The target is a DNA-binding MarR family transcriptional regulator from Saccharopolyspora.

Target sequence: MTGAAAEKRRAPDSSAETTPSPTDLLAQLTQVSRQADRHLESVLAEFGLHTWEYDVLAALRHDGEPYEMCPGTIGGRLGVSNSAMTNRITRLEKSGLVGRHLSPTNRRIVIIRLTDTGLDLVDRALSAHHEAARHVLDRIPAEDAASLGHLLGELGTALDAS

Starting nanobody, numbered sequentially along the chain: QVQLVESGGGLVQAGDSLRVSCAGSGFNFSIITMGWFRQAPGKEREFVASIRSGGNADYADSVRGRFTISRDNAESMMYLQMNSLKPEDTAVYYCAAAKYMFLDLTGPYYYNYWGQGTQVTVSS

Structure prediction before any mutation:
């Protein structure tokens, strides 16, 4: 782009020219989201965790005591197919981080639960993730961080309607 | 379309009990965290209770021990049983659903879908 494009951004009503185009805004969101993902990956590497492992463990932890869910529920919350979730759970079980149990009321239903090892690991990873996120967001005024959160919620709702 | 519809509000006297209900549709209710918020005139919307997909609940200190949140995933219903009601419980009660997973669900920011509210009035 030539200097003419830069000069157009300085028109008298600057509010319209300070707003990125819709495609640029959504592309920026995608790139920032990828930056955040890579930042999390570096934090999780210190715990020997891949993001998908963390996601499963965190979902169980988020559900509260006794930290258990059916595989279909985990998959639904994470947007993961049933076959992929079965494979992930098998690998986490081999790592000693989750266990499989039959439902006491229906022996055809498998329940996935954090082990003591899995709970300890995810709590430490969650704490580290929180501290890493706090360190990043300390560079942003609290009022602006709150506004960002609100706008992300509105954008998510708009994308659902599309 | 996602819809949350509250019902069961009304006028009661202090010390009475009341149960409000929320019907959810247009989303997978069984995997979503649900919550109740309330708003008194001239005040900001405040957290009352939340319930995770597996049934674990959290409560605001002001209602702990008096209110019980529950859910019926098969019927896509959430309930709030309110016992020992006080005049300060007077408010519009809102049903809410959280699209994203968060550990702390006490702020309205965490909820993406909201009902229209049901009025609960507690007279002295």
């Amino acid at each position: 782009m030539t200097g003419a494009a830069a000069e157009k951004r300085r028109a008298p009503d600057s509010s319209a020219e300070t707003t990125p185009s819709p495609t640029d805004l959504l592309a920026q969101l995608t790139q920032v989201s990828r930056q955040a993902d890579r930042h999390l990956e570096s934090v999780l590497a210190e715990f020997g965790l891949h993001t998908w492992e963390y996601d499963v463990l965190a979902a169980l932890r988020h559900d509260g005591e006794p930290y258990e869910m059916c595989p279909g529920t985990i998959g639904g919350r994470l947007g993961v197919s049933n076959s992929a979730m079965t494979n992930r759970i098998t690998r986490l079980e081999k790592s000693g981080l989750v266990g499989r149990h039959l439902s006491p009321t229906n022996r055809r239903i498998v329940i996935i639960r954090l082990t003591d090892t899995g709970l300890d690991l995810v709590d430490r990873a969650l704490s580290a993730h929180h501290e890493a996120a706090r360190h990043v967001l300390d560079r942003i005024p609290a009022e602006d961080a709150a506004s960002l959160g609100h706008l992300l919620g509105e954008l998510g709702t708009a994308l659902d309607a599309s | 379309q996602v819809q949350l519809v509250e019902s069961g509000g009304g006028l009661v006297q202090a010390g009475d009990s009341l149960r409000v209900s929320c019907a959810g549709s247009g989303f997978n209710f069984s995997i979503i965290t649900m919550g109740w918020f309330r708003q008194a005139p001239g005040k900001e919307r405040e957290f009352v209770a939340s319930i995770r997909s597996g049934g674990n609940a959290d409560y605001a200190d002001s209602v702990r021990g008096r209110f019980t949140i529950s859910r019926d995933n098969a019927e896509s219903m959430m309930y709030l049983q309110m016992n020992s009601l006080k005049p300060e419980d007077t408010a519009v009660y809102y049903c809410a659903a959280a699209k994203y997973m968060f550990l702390d669900l006490t702020g309205p920011y965490y909820y993406n879908y909201w009902g229209q509210g049901t009025q609960v009035t507690v007279s002295s």

All structures and binding effects here are predictions, and experiments might show otherwise.

## Step 1: T33D and L103H

The binder's Thr33 grazes target His62 and Arg77, and its Leu103 rests against that same histidine. What happens when T33D adds a negative charge and L103H a polar ring?

The pair is predicted to improve binding, and this design becomes the parent, the basis for further edits. Asp33 forms a salt bridge with target Arg77, while His103 keeps the packing on target His62 and adds a hydrogen bond. Either could explain the gain, which comes despite two hydrogen bonds lost elsewhere.

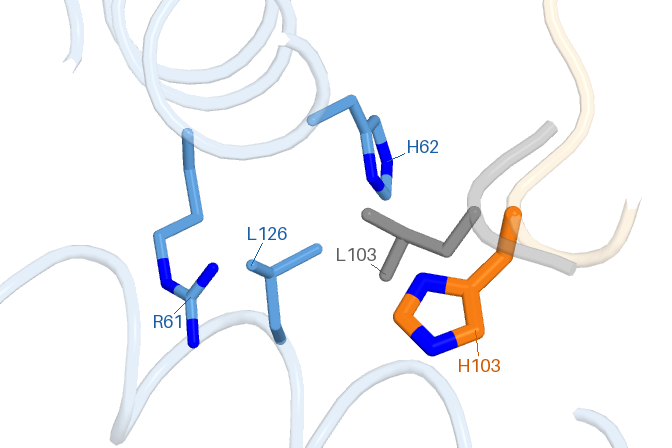
L103H, with the old side chain gray, the new one orange, and target Arg61, His62 and Leu126 blue. These views use one predicted model apiece and draw its polar contacts as dashes; the discussion ignores those that don't recur across predictions.

## Step 2: R52H and S53R

In CDR2, binder Arg52 lies against target Asp63, and binder Ser53 hydrogen-bonds to target Arg77. Can the loop's arginine move along one place, through R52H and S53R?

The variant is a far poorer predicted binder, with no reliable placement on the target. Plausibly, it hurts to withdraw positive charge from an aspartate and put it beside an arginine.

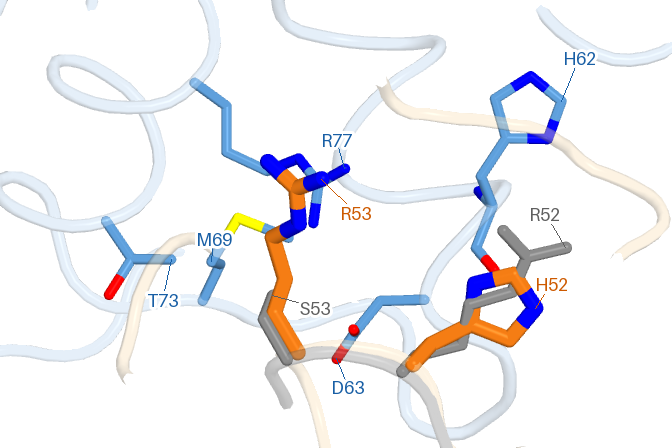
R52H and S53R laid onto the parent's pose, with target His62, Asp63, Met69, Thr73 and Arg77.

## Step 3: S53R and N112M

Suppose binder Arg52 stays. What if S53R again replaces the serine bonded to target Arg77, while N112M changes an asparagine that just brushes target Gly153?

These edits are predicted to impair binding severely, leaving the docking uncertain. Suspicion falls on the shared Arg53, although it has not been tried alone.

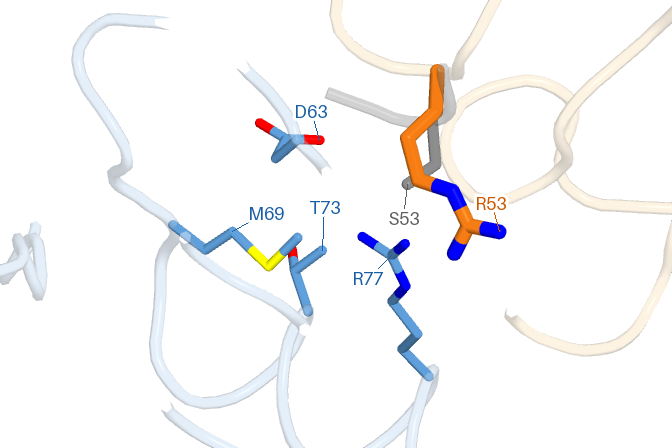
S53R with target Asp63, Met69, Thr73 and Arg77.

## Step 4: D33F and Y100R

Binder Asp33 pairs with target Arg77, while binder Tyr100 skims target Arg77, Leu152 and Gly156. How do D33F and Y100R fare?

They make a much poorer predicted binder that finds no clear seat. The likely trouble is electrostatic: target Arg77 loses its negative partner and may gain a positive neighbour.

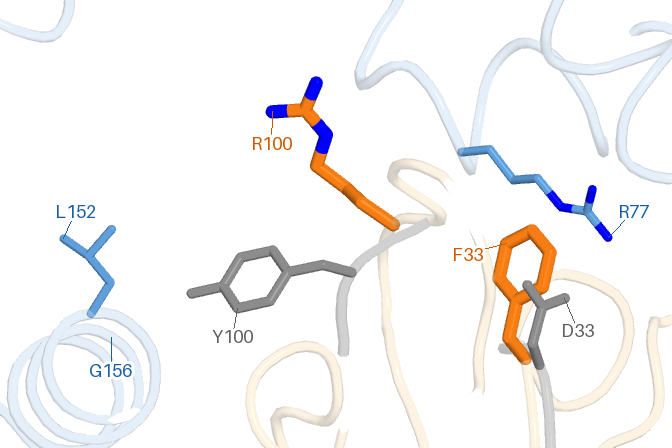
D33F and Y100R with target Arg77, Leu152 and Gly156.

## Step 5: I31Q and G54H

Binder Ile31 covers target Thr73 and Gly76, and its backbone bonds to target Arg77. The backbone of binder Gly54 bonds to target Asp63. What do the polar side chains of I31Q and G54H bring?

Together they are predicted to impair binding, and no dependable complex emerges. Glutamine may pack less well than isoleucine, or histidine may crowd the glycine's site.

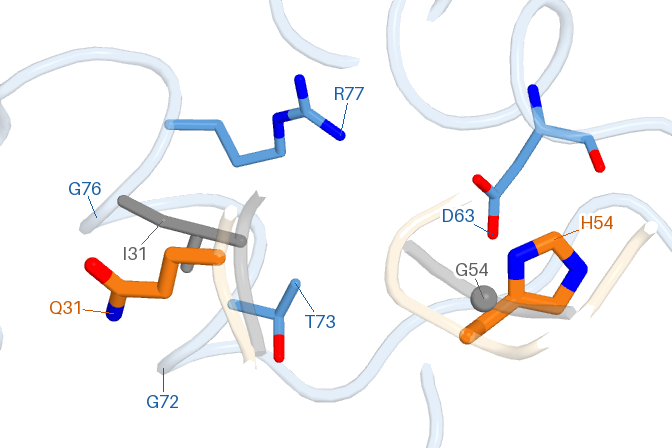
I31Q and G54H with target Asp63, Gly72, Thr73, Gly76 and Arg77.

## Step 6: G54N and M101F

In CDR3, binder Met101 nestles against target Ala59, His62 and Arg77. What if M101F puts a ring there, while G54N replaces the glycine bonded to target Asp63?

The result is a far poorer predicted binder. With no trustworthy pose, contacts cannot tell us which edit is responsible.

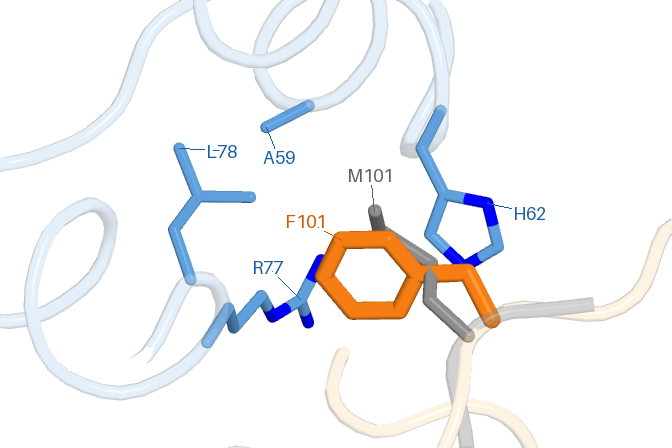
M101F with target Ala59, His62, Arg77 and Leu78.

## Step 7: M101F and H103L

Now M101F replaces the same methionine alongside H103L, which removes the histidine that packs against and hydrogen-bonds to target His62. Does the different company matter?

This variant is about as good a predicted binder as the parent, which stays. Phe101 packs only against target Arg77, and Leu103 meets target His62 without a hydrogen bond. That bond seems dispensable here, and the tolerated ring points toward G54N as the likelier problem in step 6.

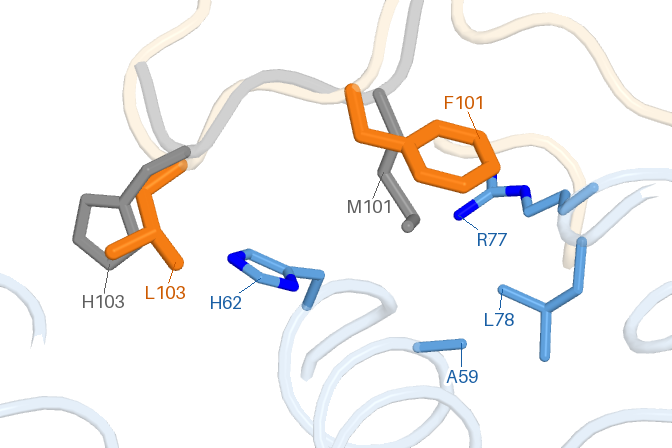
M101F and H103L with target Ala59, His62, Arg77 and Leu78.

## Step 8: S53R and M101D

Binder Ser53 and Met101 both touch target Arg77, and the methionine also reaches target Ala59 and His62. What about giving them opposite charges, with S53R and M101D?

This is predicted to impair binding greatly, and the nanobody's position becomes unclear. Arg53 is again suspect, though a short, charged Asp101 may also be a poor substitute for nonpolar packing.

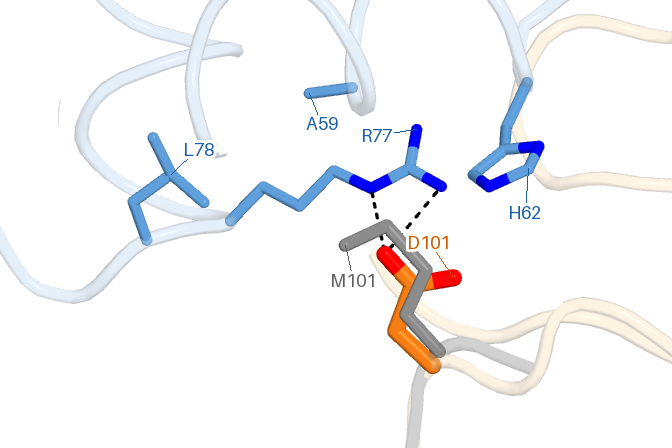
M101D with target Ala59, His62, Arg77 and Leu78.

## Step 9: S53P, G54S and M101L

Binder Ser53 bonds to target Arg77, binder Gly54 to target Asp63, and binder Met101 contacts target Ala59, His62 and Arg77. Where do S53P, G54S and M101L lead?

They yield a better predicted binder, and all three are carried forward. Pro53 leans on target Arg77, Ser54 hydrogen-bonds to target Asp63, and Leu101 sits against target Ala59 and His62. Proline may steady the loop, a small hydroxyl suits a carboxylate, and leucine preserves nonpolar contact, but their shares cannot be separated.

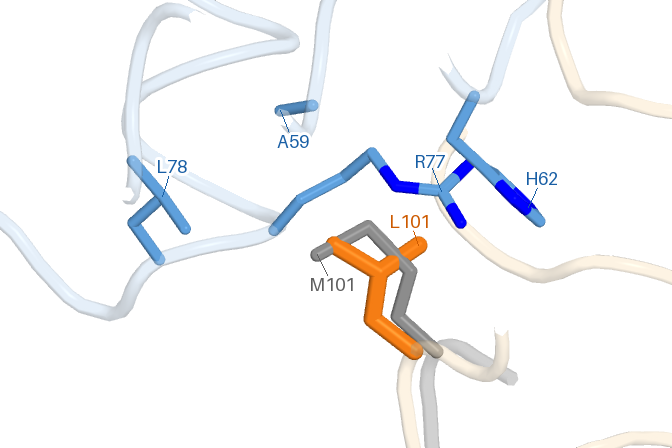
M101L with target Ala59, His62, Arg77 and Leu78.

## Step 10: D33T and L101M

Binder Asp33 now bonds to both target His62 and Arg77, while binder Leu101 touches target Ala59 and His62. What if D33T and L101M restore the starting residues?

Going back is predicted to impair binding. Thr33 hardly reaches target Arg77, Met101 packs against target Ala59 and Arg77, and binder Phe102 loses its backbone bond to target His62. The missing salt bridge is a likely cause, though other contacts go with it.

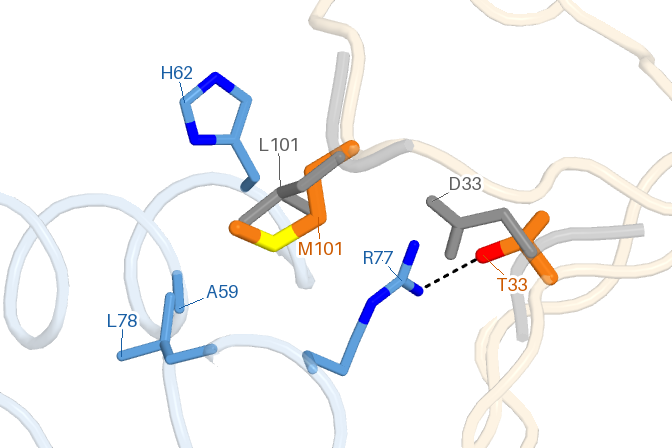
D33T and L101M with target Ala59, His62, Arg77 and Leu78.

## Step 11: I32K and A98K

Neither Ile32 nor Ala98 of the binder keeps a steady contact with the target. Will I32K and A98K make any difference?

The two lysines are predicted to improve binding and join the parent. Yet Lys32 only brushes target Arg77, and Lys98 only brushes target His62. Elsewhere, binder Arg52 gains packing on target His62, binder Lys99 bonds to the backbone of target Gly156, and binder Leu101 trades target Ala59 and His62 for Arg77. The benefit may be indirect, since the lysines' own contacts do not explain it.

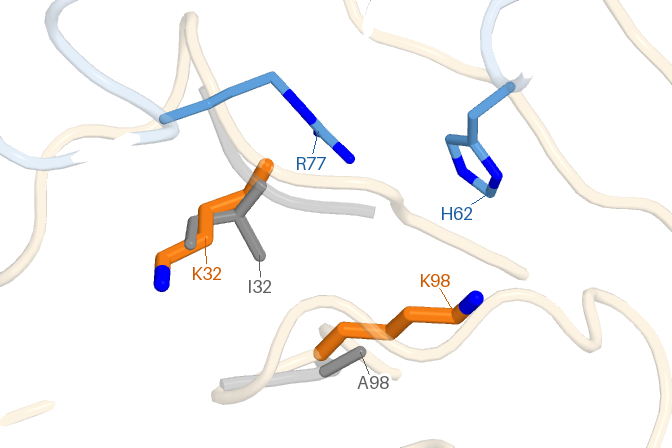
I32K and A98K with target His62 and Arg77.

## Step 12: D33R and P53T

Binder Asp33 holds target His62 and Arg77, and binder Pro53 now rests on target Thr73. What follows when D33R reverses the charge and P53T loosens the backbone?

The design is a much poorer predicted binder, without a convincing bound arrangement. Repulsion between binder Arg33 and target Arg77 is the natural inference, though losing proline may contribute.

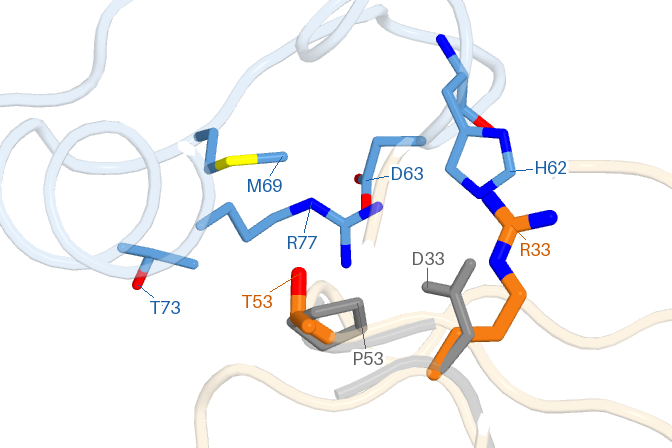
D33R and P53T laid onto the parent's pose, with target His62, Asp63, Met69, Thr73 and Arg77.

## Step 13: K98N and Y109N

Binder Lys98 lightly touches target His62, and binder Tyr109 lies over target Gly149. Can asparagine serve at both sites, through K98N and Y109N?

The substitutions are predicted to impair binding. Neither asparagine holds a contact, and binder Asp33 lets go of target His62, although binder His103 engages it again. A helical glycine leaves a flat patch that a ring can cover, and asparagine is probably too short for the job.

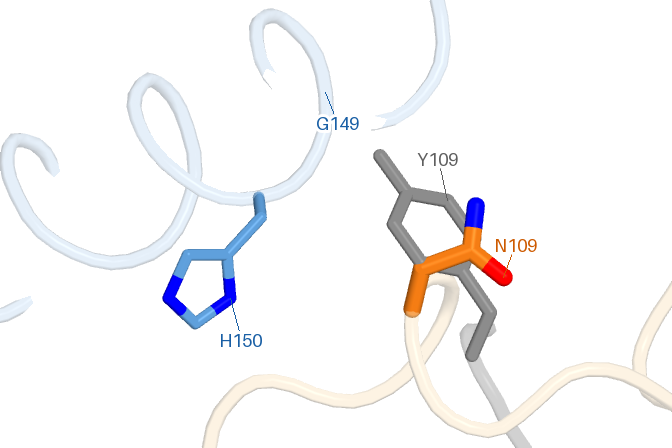
Y109N with target Gly149 and His150.

## Step 14: I31Y and K99Q

Binder Ile31 spans target Thr73, Gly76 and Arg77. Binder Lys99 forms a salt bridge with target Asp160 and bonds to the backbone of target Gly156. How does the interface take I31Y and K99Q?

A poorer predicted binder results. Tyr31 keeps the backbone bond to target Arg77 but packs only against target Thr73 and Gly76, while Gln99 offers just a hydrogen bond to target Asp160. New hydrogen bonds from binder Tyr109 and Tyr113 apparently cannot repay the lost packing and charge pairing.

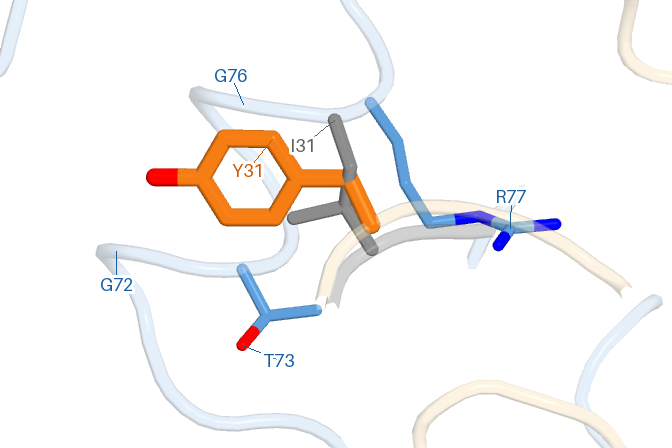
I31Y with target Gly72, Thr73, Gly76 and Arg77.

## Step 15: P53R and Y109S

Binder Pro53 meets target Thr73, and binder Tyr109 meets target Gly149. What comes of enlarging one with P53R and shrinking the other with Y109S?

The combination is predicted to impair binding sharply, and the pose is unresolved. Every variant carrying Arg53 has fared this way, perhaps through crowding or repulsion near target Arg77. Losing the tyrosine ring may add to the cost.

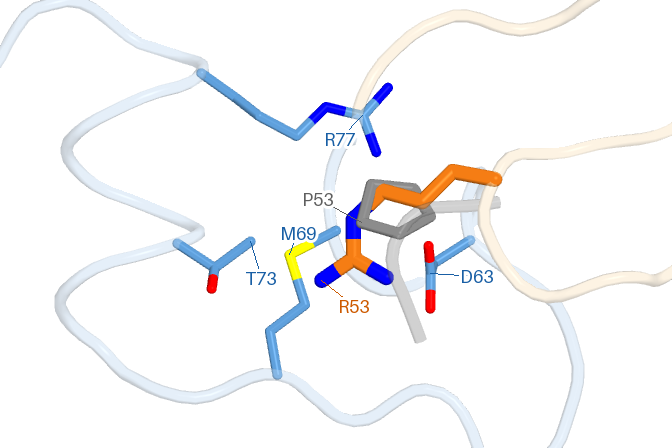
P53R with target Asp63, Met69, Thr73 and Arg77.

## Step 16: L105T and Y109F

Binder Leu105 presses on target His62, and binder Tyr109 still covers target Gly149. What if L105T shortens the first and Y109F removes the second's hydroxyl?

Predicted binding is essentially unchanged, and the parent is kept. Thr105 makes no lasting contact, while Phe109 stays on target Gly149. This suggests that the ring matters more than its hydroxyl, and that the leucine contact can be spared.

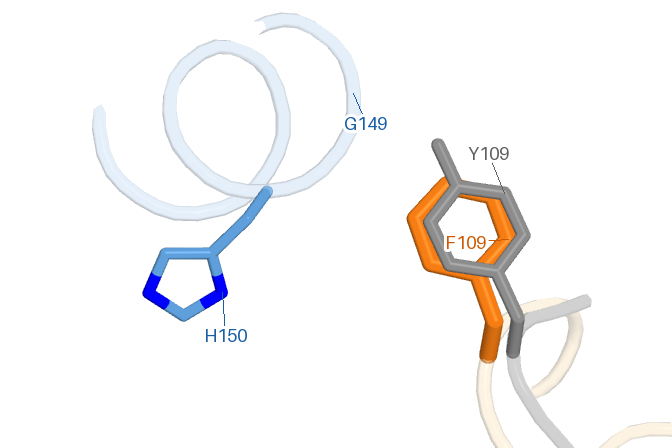
Y109F with target Gly149 and His150.

## Step 17: K32R and L101P

Binder Lys32 grazes target Arg77, and binder Leu101 packs against it. What should we expect from K32R and L101P?

They give a poorer predicted binder. Arg32 stays as peripheral as the lysine, whereas Pro101 has no steady contact with the target. Lost packing or a constrained CDR3 backbone therefore seems the likelier cause.

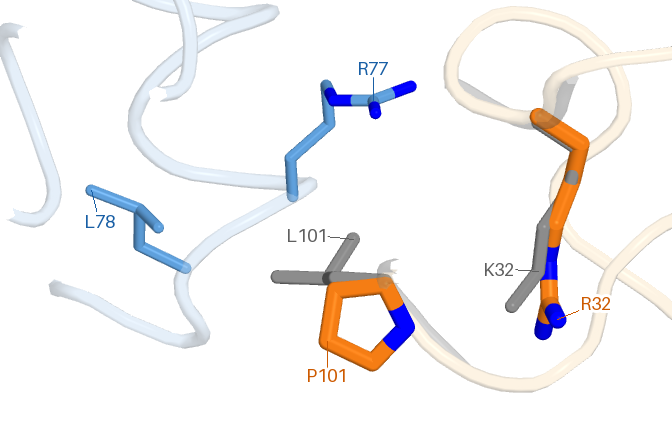
K32R and L101P with target Arg77 and Leu78.

## The resulting design

The best design is the one from step 11, a far better predicted binder than the start, with a confidently modelled interface. It carries I32K, T33D, S53P, G54S, A98K, M101L and L103H.

Final sequence: QVQLVESGGGLVQAGDSLRVSCAGSGFNFSIKDMGWFRQAPGKEREFVASIRPSGNADYADSVRGRFTISRDNAESMMYLQMNSLKPEDTAVYYCAAKKYLFHDLTGPYYYNYWGQGTQVTVSS

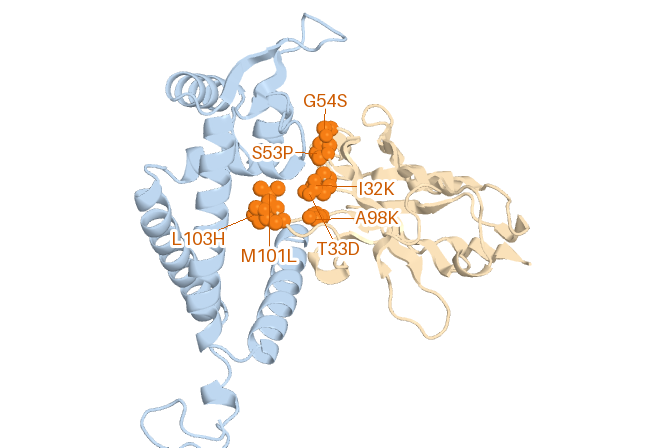
The whole final complex, with the target pale blue, the binder pale orange, and side chains that differ from the start as orange spheres.

## What does this target want from a binder?

The predictions favor a binder built around target His62, Asp63 and Arg77. An aspartate at binder position 33 engages both the histidine and the arginine, and every variant that gives it up is a poorer predicted binder. Nonpolar packing surrounds it: binder Ile31 lies along target Thr73, Gly76 and Arg77, and binder position 101 suits leucine, with methionine or phenylalanine apparently tolerated. In CDR2, binder Arg52 and Asn56 bond to the target backbone around Asp63, with compact residues such as Pro53 and Ser54 between them.

On a second target patch, the predictions favor a positive side chain at binder position 99, facing target Asp160, and an aromatic ring at binder position 109, over target Gly149. Binder Lys32 and Lys98 are favored as a pair, for uncertain reasons.

The binder changes to avoid appear to be arginine at 33 or 53, residues larger than serine at 54, aspartate or proline at 101, and small polar residues at 109. Because the edits always come in combination, each of these preferences remains an inference.